Researcher: The target is a TOBE domain-containing protein from an unclassified Zunongwangia.

Target sequence: MNTLKGEISAIHSSGSLSMLSILVKGLQLKVIVVETPETASYLRTGKEINLLFKETEVILACGPFSAISIENRIPGTIIKILQGELLSEIKISTLQGEITAVIANTAIEELQLSKNTEVIVMVKSNEIMLSE

Starting nanobody, numbered sequentially along its chain: DVQLQASGGGSVQAGGSLRLSCVASQNISSSDLMGWYRQVPGSQRERVALIQGDYTEYAGSVEGRFTISRDNAKNSIYLQMNNLKPEDSAVYYCRAFRREYYWGQGTQVTVSS

Predicted complex (target, then binder):
Amino acid sequence: MNTLKGEISAIHSSGSLSMLSILVKGLQLKVIVVETPETASYLRTGKEINLLFKETEVILACGPFSAISIENRIPGTIIKILQGELLSEIKISTLQGEITAVIANTAIEELQLSKNTEVIVMVKSNEIMLSE
Amino acid sequence: DVQLQASGGGSVQAGGSLRLSCVASQNISSSDLMGWYRQVPGSQRERVALIQGDYTEYAGSVEGRFTISRDNAKNSIYLQMNNLKPEDSAVYYCRAFRREYYWGQGTQVTVSS
């Protein structure tokens, strides 16, 4: 489980959904929750909050790519690859913190990922959970 | 697309100072990761300095001598380079990350003994 610490900077609600902007060491991240400021007291600007997301929900991009709909994009550098049989753990250093991705070995080979490769860490806004 | 224009390179003697500037074609925000890289012919580009919001990071070889700064009103970042050494001679590139990476054109820095 990846964990980043940030501060809620904006809240936009529609129906039972809220789109949050969360500031994490200079970077704005987007998180969707099925709560509103009226149903959850922690949903307020200025609240310090933990962002949680699974290593298996991290997408890595490098090199040129077509337009992609993923909102959260965190630039980083691969510092370690722990190879498994089918999947490998990749440790990425970012200004926001260390992030772990679990990536299929075939994708690692195709993208030629290695230590010191610069990547973009991508995670969907609906795959991020909040914890007080 | 973000277009980046680096300037401020030149020739100086060892111990001298230079200030590099990089102007972006679009408004940059504090959320945008910006930085300076350098390259000596025959080598890979080396990260020199990064800035995002209030957070900065420097290569060990330049820490204490170089300072990165941002002026969002001018859509610019700067690299103040003090106490320059011959090993600082390189082409310097600015780089931005705004949903994807963009490179600027290089500016030559030459430090003579």

Modeller: All structures and outcomes here come from computational prediction, with nothing measured in a laboratory.

Researcher: What happens when the binder takes L33R in CDR1 and F97W in CDR3?

Modeller: Computed binding goes down sharply. Originally, binder L33 rests on target P75, while F97 lies against target R73, P75 and I120. The mutant cannot be placed reliably on the target. Added charge or bulk around the proline may be responsible, but the replacements cannot be judged separately. The starting design remains our reference.

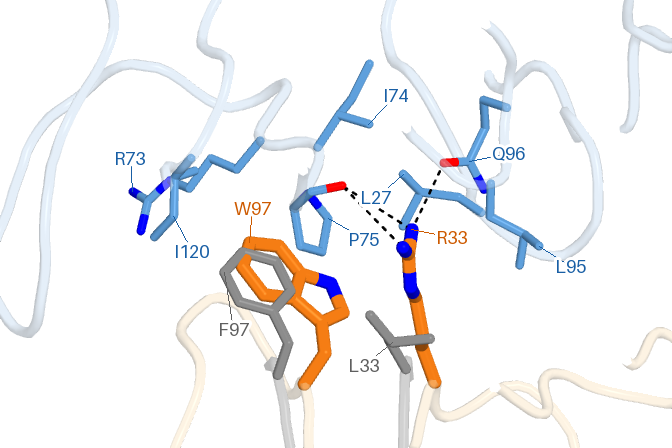
Binder L33R and F97W near target R73, P75 and I120, with old side chains gray, new ones orange and target residues blue. Here and below, any dashes link polar atoms that lie close in one sampled model; some don't hold up in repeat predictions, and the text doesn't count them.

Researcher: What about S31E in CDR1?

Modeller: Predicted binding is essentially unchanged. The serine only grazes target G26, L27 and Q28, whereas the longer glutamate settles against Q28. That contact brings no evident benefit, so S31 stays.

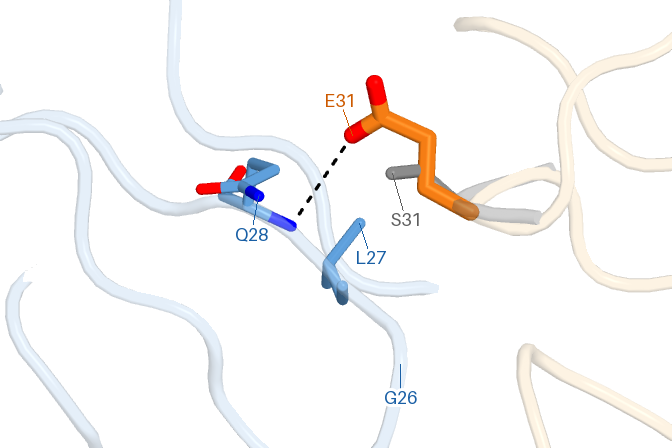
Binder S31E with target G26, L27 and Q28.

Researcher: And G53A in CDR2 together with R99G in CDR3?

Modeller: Computed binding stays about level, and neither is kept. Binder position 53 skims target G26 either way. R99 hydrogen-bonds to the backbone of target I70 and E71 and leans on target R73, bringing positive charges close together. Glycine retains only the backbone hydrogen bond to R73, while binder Y101 gains contact with target E118 and V119. Lost bonds may be offset by less repulsion and new packing.

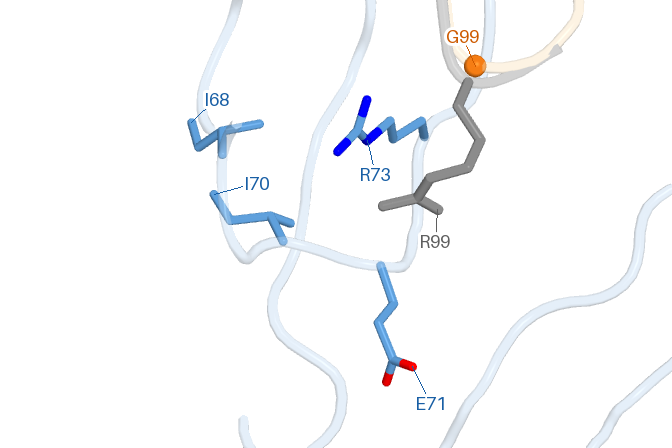
Binder R99G with target I70, E71 and R73.

Researcher: How does the CDR2 pair Y55H and E57L fare?

Modeller: Predicted affinity increases, and this mutant becomes the reference. Histidine lies against target K25 as tyrosine did. Binder E57 had no lasting contact, but leucine meets target L95, a natural hydrophobic pairing. In the binder framework, Y37 now touches target E118, and R47 hydrogen-bonds to the side chain and backbone of target S93. The leucine is a plausible contributor, though its effect is not isolated.

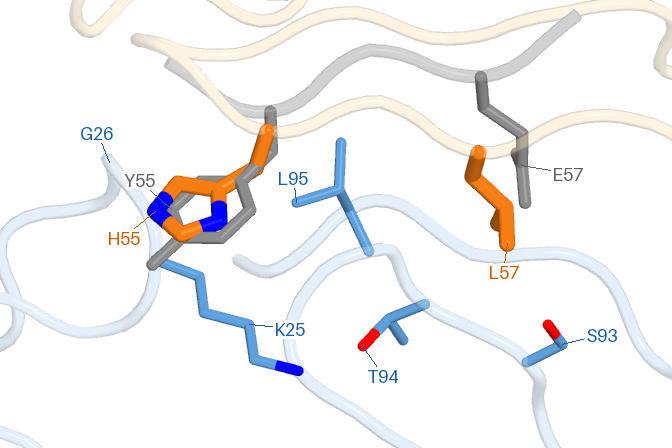
Binder Y55H and E57L with target K25, S93 and L95.

Researcher: Suppose that reference takes L50Y and Q52M in CDR2, plus R95N in CDR3.

Modeller: The result is a poorer predicted binder and is set aside. Binder R95 formed a salt bridge with target E118, which the short, neutral asparagine gives up. Methionine keeps Q52's contact with target G26 and L27, but loses target L95 and the hydrogen bond to Q96. Binder position 50 trades target L95 for a hydrogen bond to E118. That bond, and new packing by binder L33 and W103, apparently cannot cover the losses.

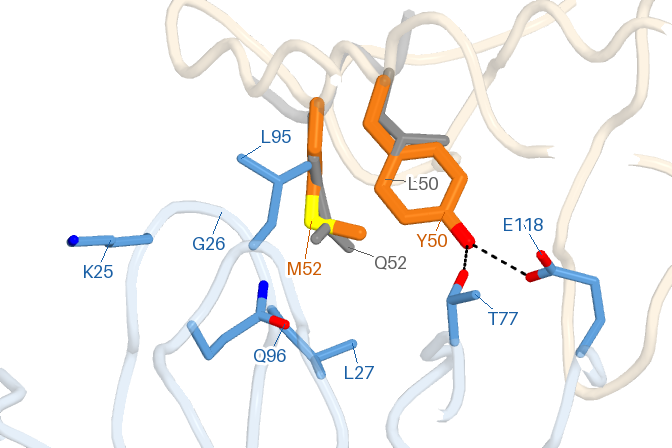
Binder L50Y and Q52M with target G26, L27, L95, Q96 and E118.

Researcher: What do I51L and L57M do in CDR2?

Modeller: Predicted binding is reduced, so the reference stands. Binder position 51 still brushes target L95, and methionine sits against it as L57 did. Elsewhere, despite some new contacts, binder Y37 leaves target E118, and binder R47 switches its hydrogen bonding from target S93 to T77. Even conservative changes of shape may shift how the framework sits.

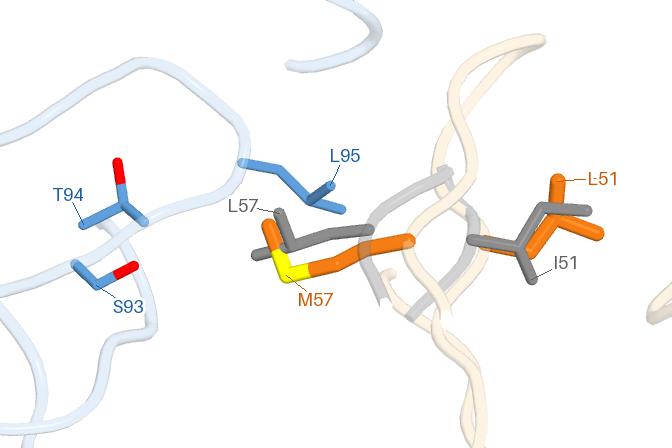
Binder I51L and L57M with target S93, T94 and L95.

Researcher: How about L57R in CDR2 with F97L and R99Q in CDR3?

Modeller: This mutant is strongly disfavored by the calculation and is dropped. No dependable arrangement of the complex emerges. In the reference, binder L57 meets target L95, F97 covers the patch around target P75, and R99 bonds to target E71 and R73. Putting a charge beside a leucine or removing the aromatic ring could each hurt, but the blame cannot be assigned.

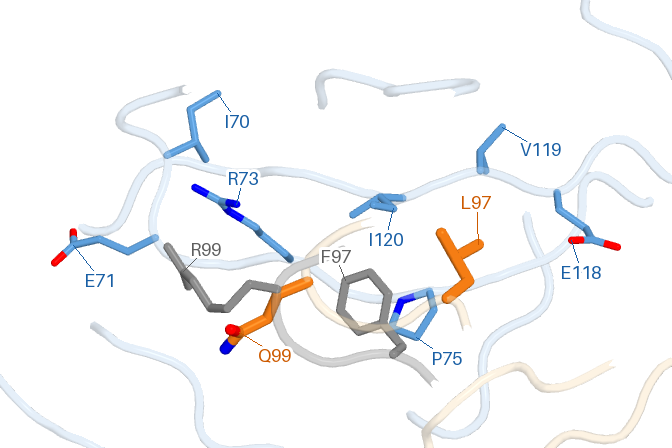
Binder F97L and R99Q with target E71, R73, P75 and I120.

Researcher: What comes of H55Y in CDR2 with R99G and Y101F in CDR3?

Modeller: Computed binding goes up, and all three enter the reference. The restored Y55 touches target L95 as well as K25. G99 gives up the bond to target E71, but keeps its backbone bond to target R73 without a competing positive charge. F101 lacks the hydroxyl and loses tyrosine's hydrogen bond to the target V119 backbone, yet adds target E118 to its packing against P75, V119 and I120. R99G appeared earlier in a neutral pair, so I would credit only the combination.

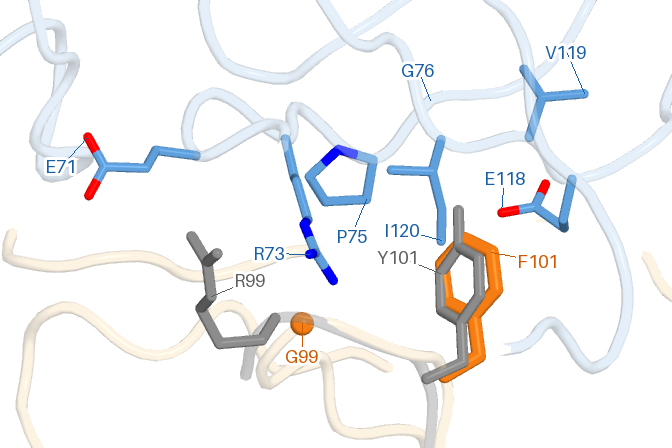
Binder R99G and Y101F with target R73, P75, E118, V119 and I120.

Researcher: What is the effect of L33K in CDR1 and F97H in CDR3?

Modeller: Predicted affinity decreases steeply, and neither is retained. Binder L33 was touching target P75 and L95, with F97 against target R73, P75 and I120. The mutant has no trustworthy placement. Lysine and a smaller, more polar ring probably suit this largely nonpolar patch poorly.

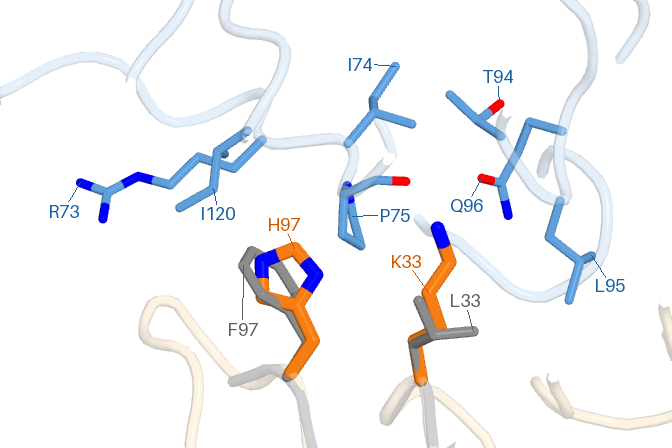
Binder L33K and F97H laid onto the reference pose, with target R73, P75, L95 and I120.

Researcher: And S31N alone, in CDR1?

Modeller: It is a much poorer predicted binder, so serine stays. Asparagine presses against target G26, which serine hardly reached. Meanwhile, binder R47 loses its bond to the target S93 backbone, and F101 loses target E118. The binder may shift, although these modest changes do not fully explain so large a drop.

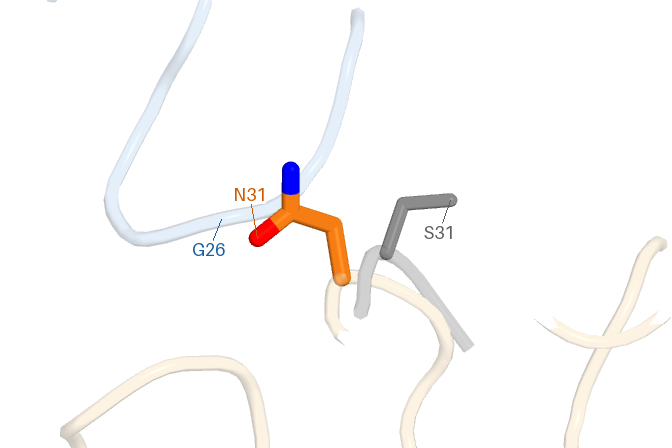
Binder S31N with target G26.

Researcher: What if CDR2 takes Y55K and CDR3 takes F97K?

Modeller: Computed binding goes down a long way, leaving the reference as it is. The rings that lay against target K25 and L95, and against target R73, P75 and I120, are gone, and the complex becomes uncertain. Each lysine would sit near a positive target residue, so repulsion may compound the lost packing.

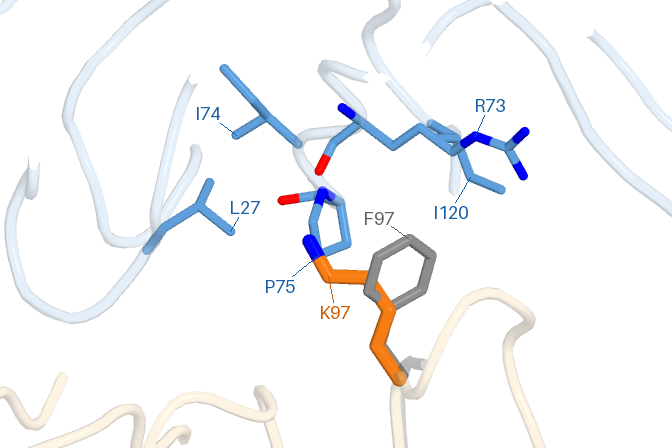
Binder F97K laid onto the reference pose, with target R73, P75 and I120.

Researcher: How does G99L in CDR3 do by itself?

Modeller: Predicted binding is greatly reduced, and glycine is kept. G99 bonded through its backbone to target R73, while the leucine mutant finds no convincing fit. Size alone is an unlikely cause, since earlier references accommodate arginine. Perhaps a branched, nonpolar side chain offers neither glycine's flexibility nor arginine's hydrogen bonds.

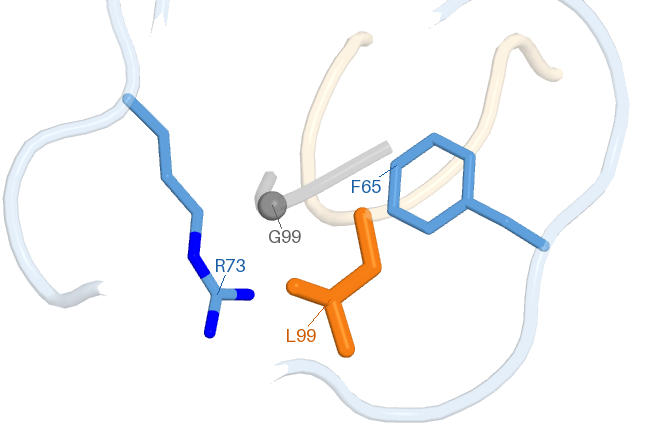
Binder G99L with target F65 and R73.

Researcher: What about L50S, I51R and Y55F, all in CDR2?

Modeller: The calculation heavily disfavors them, and none carries forward. Binder positions 50 and 51 remain at the fringe of target L95, and phenylalanine meets target K25 and L95 just as tyrosine did. The contacts do not explain this result.

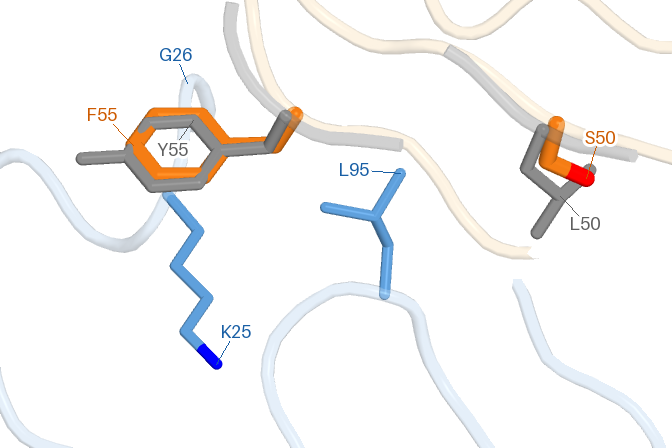
Binder L50S and Y55F with target K25, G26 and L95.

Researcher: And L50P in CDR2 with E100Y in CDR3?

Modeller: Predicted affinity decreases greatly, so the reference holds. Proline makes fuller contact with target L95, and tyrosine extends glutamate's contact with target F65 to G63 and P64. However, binder Y37 loses its hydrogen bond and packing with target E118, and R47 loses the target S93 backbone. Proline restricts the backbone and lacks an amide hydrogen, so it might distort this region, though the tyrosine could also contribute.

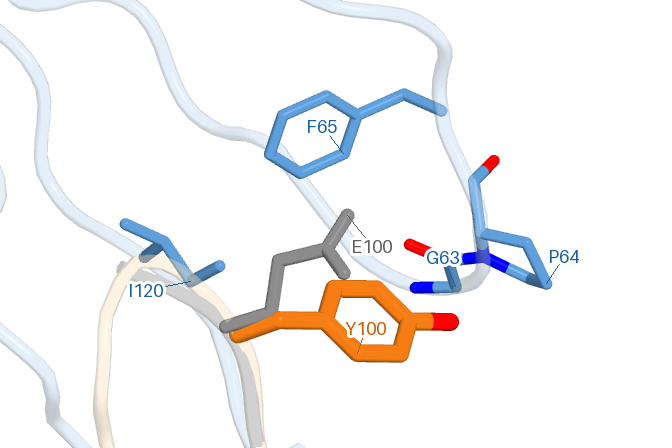
Binder E100Y with target G63, P64 and F65.

Researcher: What does L33Q in CDR1 do?

Modeller: Predicted binding is greatly improved, and this mutant becomes the reference. Leucine touched target P75 and L95, whereas glutamine keeps only P75, so the contacts offer no clear explanation. A neutral polar side chain may simply suit the site. Arginine and lysine here always came with F97 replacements, leaving their own effects unknown.

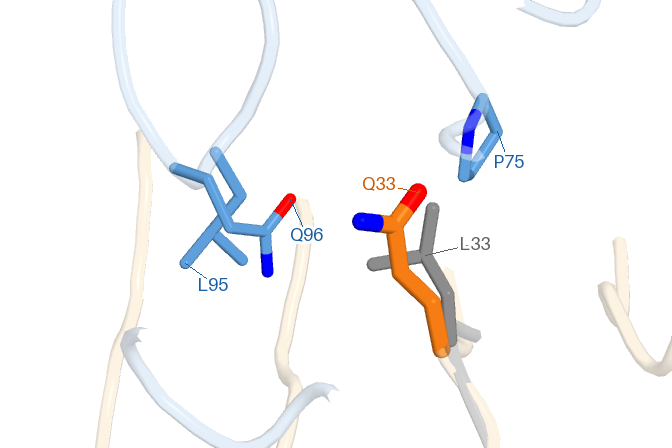
Binder L33Q with target P75, L95 and Q96.

Researcher: Which design is best overall?

Modeller: That L33Q mutant, which also carries E57L, R99G and Y101F. It is a far better predicted binder than the start, with a confidently modelled interface.

Final sequence: DVQLQASGGGSVQAGGSLRLSCVASQNISSSDQMGWYRQVPGSQRERVALIQGDYTLYAGSVEGRFTISRDNAKNSIYLQMNNLKPEDSAVYYCRAFRGEFYWGQGTQVTVSS

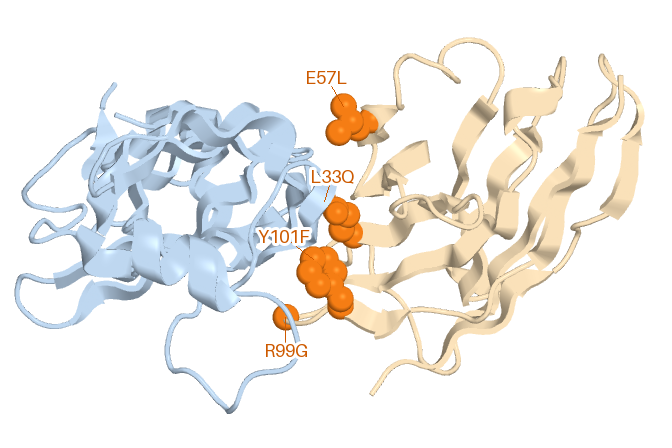
The whole final complex, with the target pale blue, the binder pale orange and side chains that differ from the start as orange spheres.

Researcher: So what does this target want from a binder?

Modeller: The predictions favor nonpolar packing supported by specific polar bonds. Phenylalanines at binder positions 97 and 101 cover target P75 and I120, while binder L50, Y55 and L57 gather around target L95. Binder R95 supplies a positive partner for target E118, and binder Y37, R47 and Q52 hydrogen-bond to target E118, S93 and Q96, respectively. Glutamine at binder position 33 is the clearest individual gain, with serine retained at 31 and glycine at 99.

On the binder, the predictions argue directly against asparagine at 31 and leucine at 99. Less directly, because the replacements came in groups, they discourage replacing F97, putting positive charges at 55 or 57, introducing proline at 50, or giving up the polar bonds of Q52 and R95. They also favor preserving the framework's contacts with target S93 and E118 over adding contacts elsewhere.